# A minibinder against a dinitrogenase iron-molybdenum cofactor biosynthesis domain

The target, a bacterial dinitrogenase iron-molybdenum cofactor biosynthesis domain-containing protein: MLIACATDNGTEFCIRHFGDAIYYDIYEIDSNSIVFINRIENTTEEEKKHADPNKAKGILSILKKENINIAITKVFGPNIKRISKKLLPVISENILIEESLNELQKNYDLLLNILSKSNHSYFDLLSNKEVILNE

The starting minibinder, 89 residues long: MFRVFKRVRRFFNALLERPRNSRGNEDYRLHPALRRSDDGRYYLYVRSGNITYRIRLTREELEELIALMRATPEMAEVAEEVLSLYRRD

The target site spanned strand residues Y27, E28, I34 to I37, R39 and E41, loop residues N9 to T11, and helical residues E98 and N102. The binder's third strand, carrying I51, T52 and Y53, paired with the target backbone at I34 and F36. Its first helix lay by target F36 and R39, and the loop holding its N50 met target E98 and N102.

All structures and binding effects here are model predictions, and experiments might show something different. Each mutant was compared with the parent, the best design up to that point, and every replacement refers to the binder.

## The helix and strand around target F36

A14→P + R41→S was predicted to weaken binding. In the parent, helix residue A14 rested against target F36, while R41, in the second strand, had no lasting contact. The mutant could not be placed on the target with confidence, so its contacts are unknown. Proline lacks the backbone NH that a helix needs and may have distorted this one.

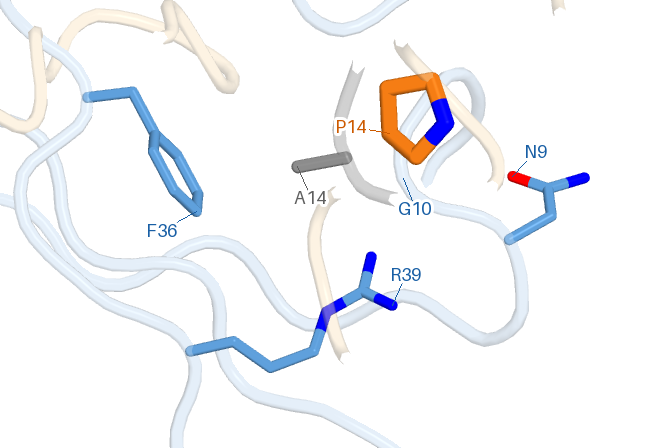
A14→P overlaid on the parent's pose near target N9, G10, F36 and R39, with the old side chain gray, the new one orange and target residues blue. Each close-up shows one of several predicted models, with close polar atoms joined by dashes; some don't hold up in repeat predictions, and the text doesn't count them.

The S22→A + Y53→L mutant was predicted to bind more weakly. S22, in the helix, had only grazed target E99, whereas Y53 lay against target F36. No reliable binding mode emerged. Leucine is hydrophobic but has no flat ring, so it may have been a poorer partner for the phenylalanine.

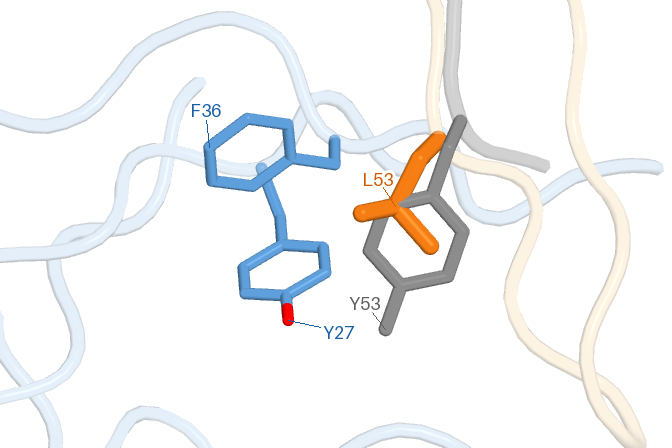
Y53→L beside target Y27 and F36.

Pairing the same strand replacement with another in the helix, R10→P + Y53→L, was predicted to be deleterious. R10 had made only glancing contact with target N38. The mutant's position was uncertain, and either a helix proline or the loss of the ring beside target F36 could have been responsible.

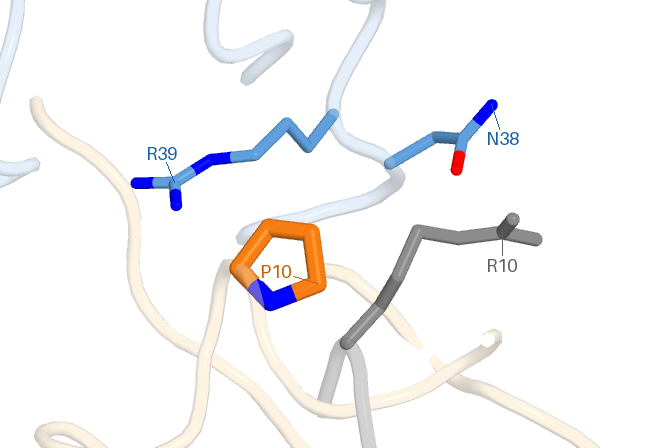
R10→P overlaid on the parent's pose, with target N38 and R39.

## The loop at target E98 and N102, and the helix at R39

N50→W + Y53→M was predicted to diminish binding. Binder N50 had hydrogen-bonded to target E98 through the backbone, and also to target N102. Tryptophan put a bulky ring in this polar spot, while flexible methionine replaced the aromatic partner of target F36. Both are plausible costs, though no dependable structure was available to check them.

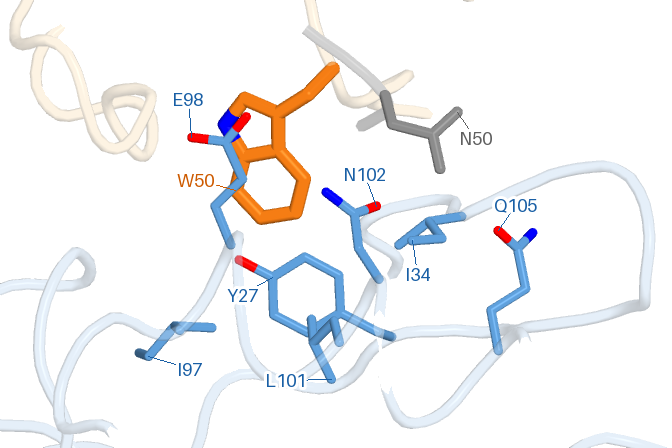
N50→W among target Y27, I34, I97, E98, L101, N102 and Q105.

With E17→W + N50→F, the binder was predicted to bind worse. Helix residue E17 had formed a salt bridge with target R39, which tryptophan cannot make, and phenylalanine has no polar group to offer target N102. The model found no convincing placement, perhaps because both polar contacts were given up at once.

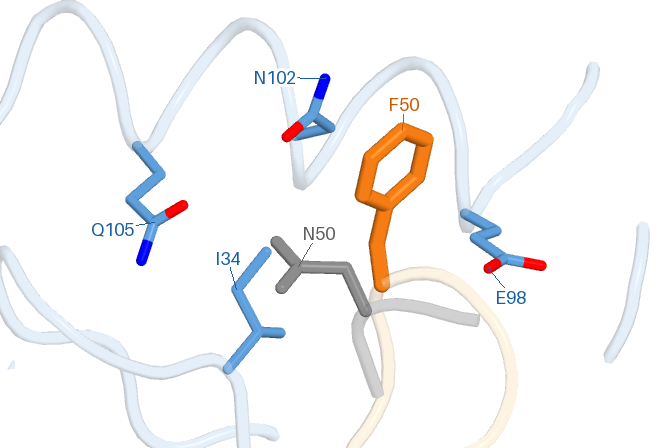
N50→F with target I34, E98, N102 and Q105.

E17→P + P19→E was predicted to weaken binding. It removed the acid that paired with target R39 and in effect moved a proline earlier in the helix. P19 had only brushed target T11 and E98. The complex was left unresolved, and a changed helix shape is one possible cause.

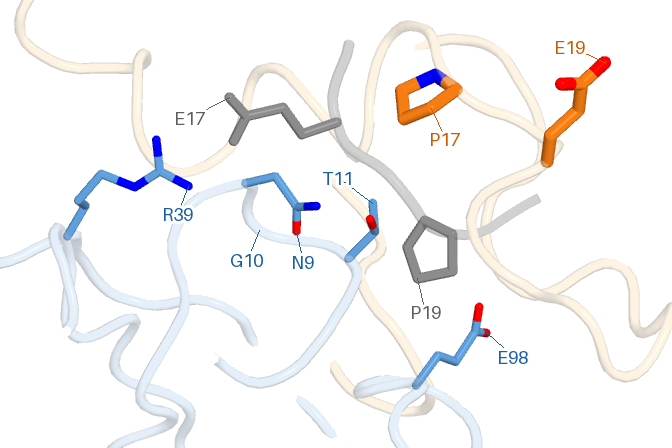
E17→P + P19→E overlaid on the parent's pose near target N9, G10, T11, R39 and E98.

## The third strand and its surroundings

The I51→M + R54→N mutant was predicted to bind more weakly. Binder I51 had nestled against target Y27, I34 and E98, while R54 skimmed target V35, F36 and I37. No trustworthy arrangement was found. Isoleucine is β-branched and favors strands, so the more flexible methionine may have held this segment less firmly.

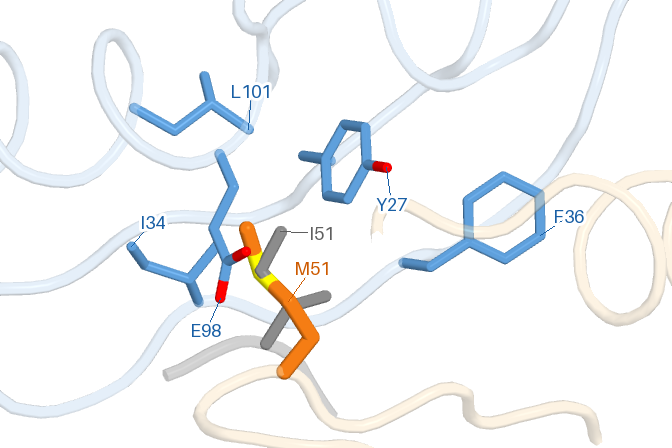
I51→M among target Y27, I34, F36, E98 and L101.

Two aromatic replacements in the helix, R18→F + S22→Y, were predicted to be deleterious. R18 and S22 had sat at the fringe of the interface, just reaching target T11 and E99 respectively. The mutant had no well-defined position, and such faint parent contacts do not explain the result.

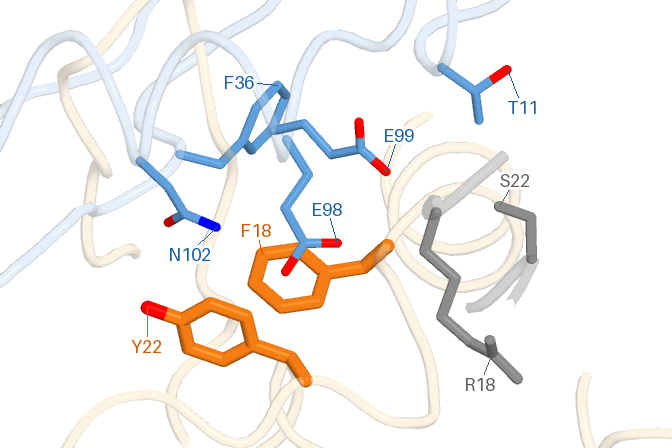
R18→F + S22→Y overlaid on the parent's pose, with target T11, F36, E98, E99 and N102.

R10→T + G49→Q + I51→M was predicted to diminish binding. Helix residue R10 and loop residue G49 had been marginal to target N38 and E98 respectively, and the mutant could not be docked reliably. Methionine at 51 was again a suspect, but glycine allows backbone angles that glutamine resists, so the loop may also have suffered.

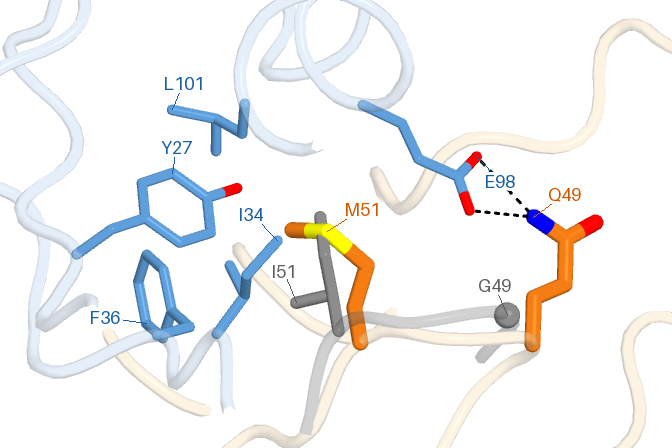
G49→Q + I51→M near target Y27, I34, F36, E98 and L101.

For G49→E + N50→I, the prediction was that the binder would bind worse. The pair put an acid near target E98 and removed the polar side chain facing target N102. Charge repulsion and a lost hydrogen bond are reasonable guesses, but the modelled complex was too uncertain to confirm either.

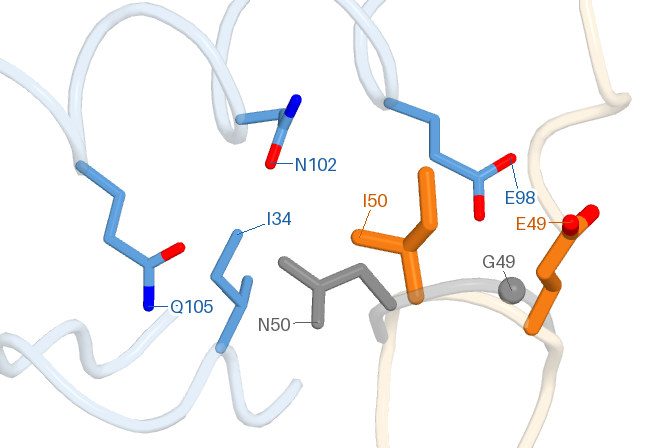
G49→E + N50→I beside target I34, E98, N102 and Q105.

I51→L + Y53→Q was predicted to weaken binding. Both of the strand's large packing side chains changed: leucine altered the shape presented to target Y27 and I34, and glutamine offered target F36 an amide instead of a ring. Reduced hydrophobic packing may be why no credible binding mode appeared.

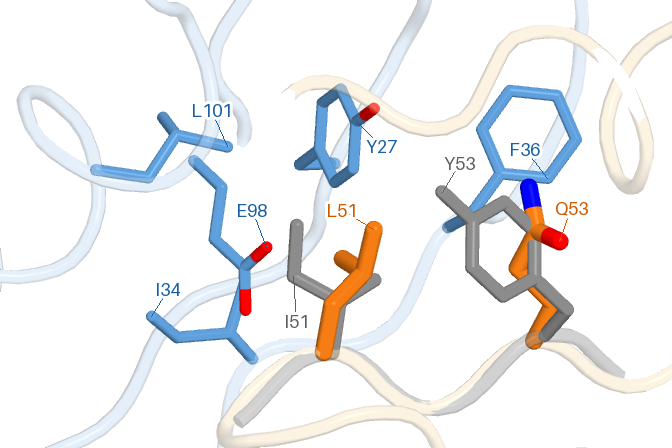
I51→L + Y53→Q overlaid on the parent's pose, with target Y27, I34, F36, E98 and L101.

The S48→A + I51→P + R54→Y mutant was predicted to bind more weakly, and its placement was unreliable. S48, in the second strand, had scarcely met target E98, and R54 had been peripheral too. Proline was the likeliest culprit, since it removed the packing isoleucine and could have bent the strand just before T52 paired with the target.

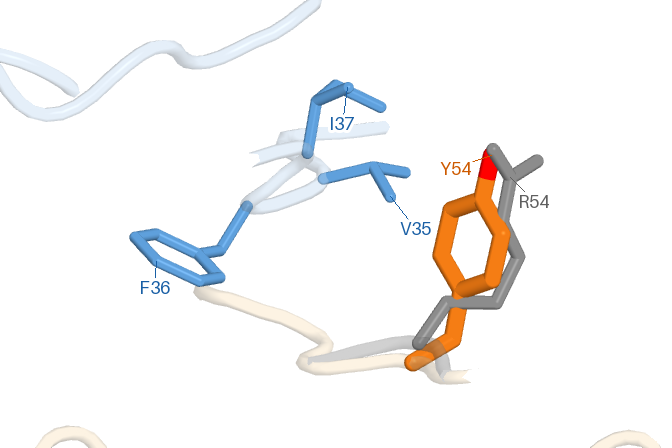
R54→Y overlaid on the parent's pose beside target V35, F36 and I37.

## The polar contacts and the backbone pairing

E17→R + G49→K + T52→A was predicted to be deleterious. Arginine set a positive charge opposite target R39, and lysine replaced the loop glycine near target E98. T52 had paired with the backbone of target I34 and F36 and leaned on V35. Alanine can still form backbone bonds but favors strands less. With no settled structure, these effects could not be separated.

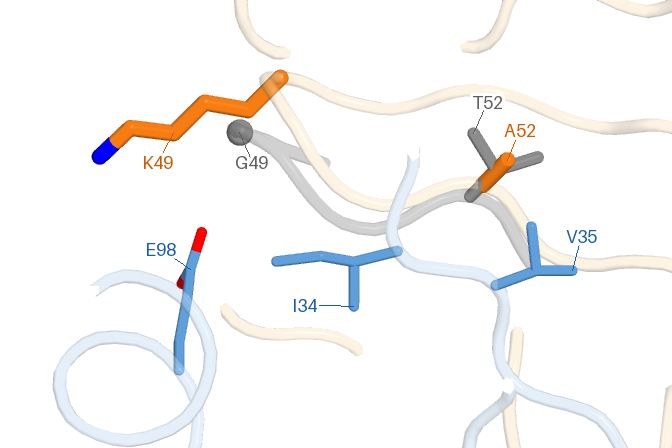
G49→K + T52→A near target I34, V35 and E98.

E17→Q + N50→T was predicted to bind far more tightly. Q17 exchanged the salt bridge for a hydrogen bond to target R39 and added a backbone hydrogen bond to target T11. T50 kept the earlier bonds to target E98 and N102, made a further hydrogen bond to E98, and packed against N102. Binder Y28, in a loop, also came to rest on target E98.

Threonine's compact shape and hydroxyl group probably suited a spot where the mutants with tryptophan, phenylalanine or isoleucine had fared worse. Neither replacement was tested alone, and both were carried into the new parent.

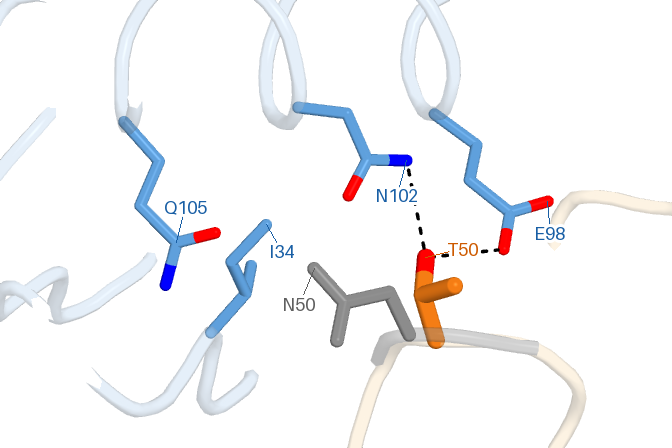
N50→T with target I34, E98, N102 and Q105.

Against this parent, N13→M + T52→D was predicted to bind much worse. Helix position 13 hardly reached target R39 with either side chain, and D52 kept the backbone pairing with target I34 and F36. Binder R10 even gained packing against target E41. The contacts therefore did not explain the drop, although aspartate is a poor strand former and may have been costly beside hydrophobic target V35.

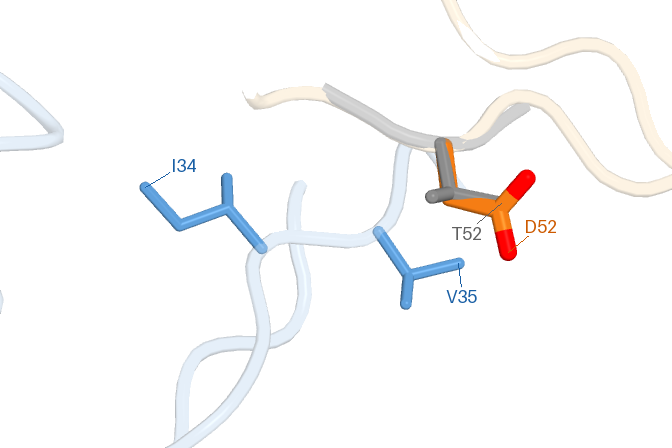
T52→D beside target I34 and V35.

## The helix face and the residues near target E98

Q17→E + R18→Q was predicted to diminish binding sharply. E17 restored the salt bridge with target R39 and packed against target N9, but the backbone bond to target T11 disappeared. Position 18 stayed in faint contact with T11, while binder Y28 lost both its packing and a hydrogen bond with target E98.

A salt bridge at 17 was evidently no guarantee of a better design. The result fits a preference for glutamine there, though losing the charge of R18 may also have mattered.

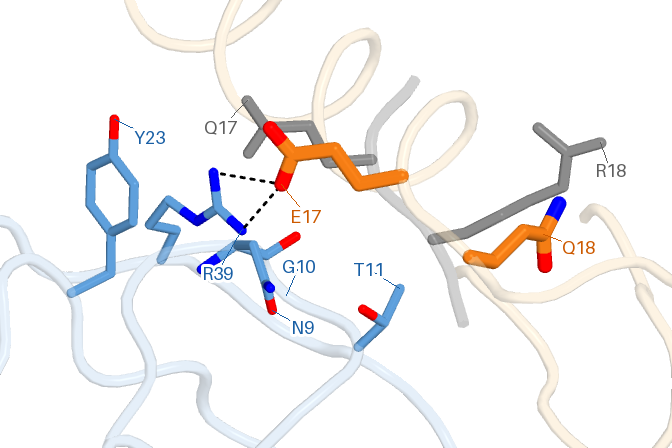
Q17→E + R18→Q near target N9, G10, T11, Y23 and R39.

A14→V + Y28→K was predicted to boost binding. Where alanine had met only target F36, the larger valine reached both F36 and R39. K28 traded tyrosine's hydrogen bond and packing for a salt bridge with target E98, and binder R10 gained packing against target R39. Fuller packing and a complementary charge may both have helped, and the pair was kept in the parent.

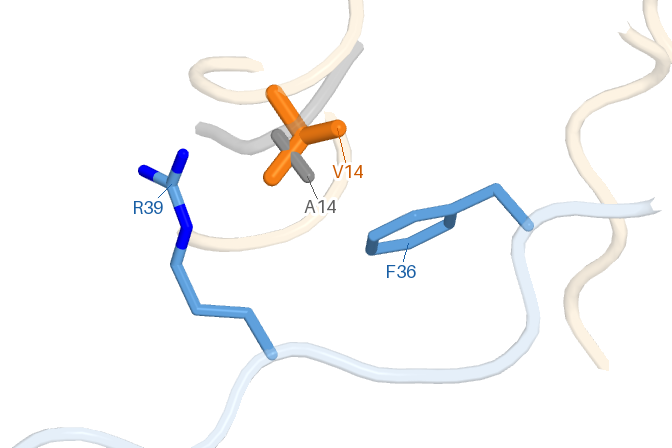
A14→V with target F36 and R39.

R10→T + P19→E + A33→S was predicted to be beneficial, and all three were retained. T10 still packed against target R39 but gave up arginine's packing and salt bridge with target E41. E19 lost proline's contacts with target T11 and E98, and position 33, in the first strand, stayed clear of the target. Elsewhere, binder R18 formed a salt bridge with target E98, binder N21 hydrogen-bonded to target T11, and binder R54 formed a salt bridge with target E28.

The new contacts thus came from unchanged residues, possibly because removing the proline let the helix settle differently. R10→T and P19→E had each appeared in a mutant predicted to bind more weakly, which shows how little a combined result says about a single replacement.

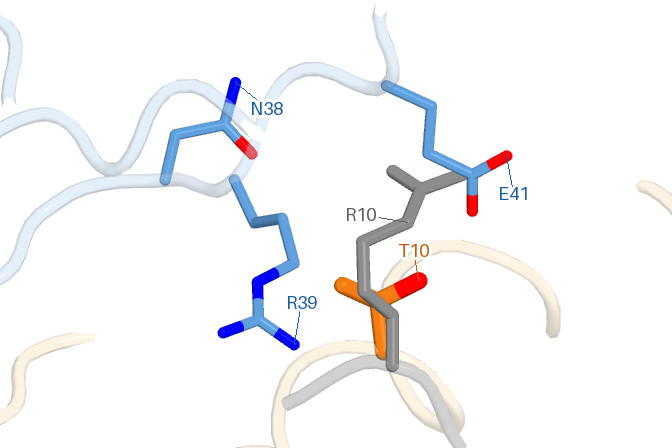
R10→T near target N38, R39 and E41.

## The complete interface

That last mutant was the best design overall: MFRVFKRVRTFFNVLLQRERNSRGNEDKRLHPSLRRSDDGRYYLYVRSGTITYRIRLTREELEELIALMRATPEMAEVAEEVLSLYRRD

It carried R10→T + A14→V + E17→Q + P19→E + Y28→K + A33→S + N50→T. Its interface was modelled with confidence, and it was predicted to bind far more tightly than the starting design.

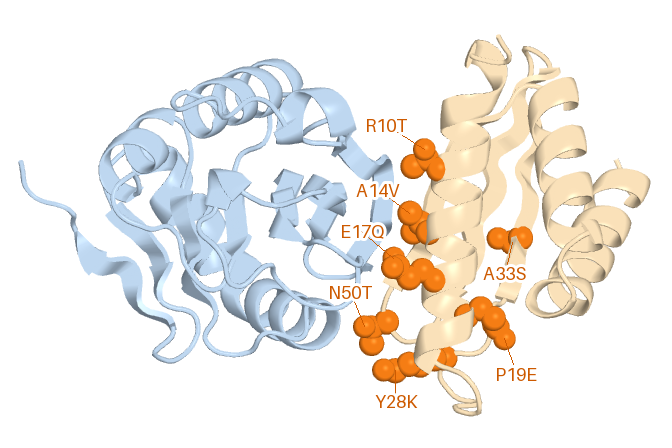
The final complex, with the target pale blue, the binder pale orange and side chains that differ from the start as orange spheres.

## What the target wants from a binder

The predictions favored an intact binder strand running along target I34 to F36. Binder T52 and R54 supplied the backbone pairing, with R54 also meeting target V35 and E28. The best design kept a branched hydrophobic residue at binder 51 against target Y27, and an aromatic ring at binder 53 against target F36. Binder F11 and V14 covered F36 from the helix.

Around that core, the predictions favored a small hydroxyl-bearing residue at binder 50 for target E98 and N102, and positive side chains at binder 18 and 28 for E98. At target R39 they favored a neutral amide at binder 17, with compact packing residues at 10 and 14. Binder N21 provided a hydrogen bond to target T11.

The predictions argued against new prolines in the helix or paired strand, large nonpolar residues at binder 17 or 50, and alanine or aspartate at 52. Every mutant that altered binder G49, I51 or Y53 also fared worse. Because replacements were always made in groups, these preferences are inferences from combinations.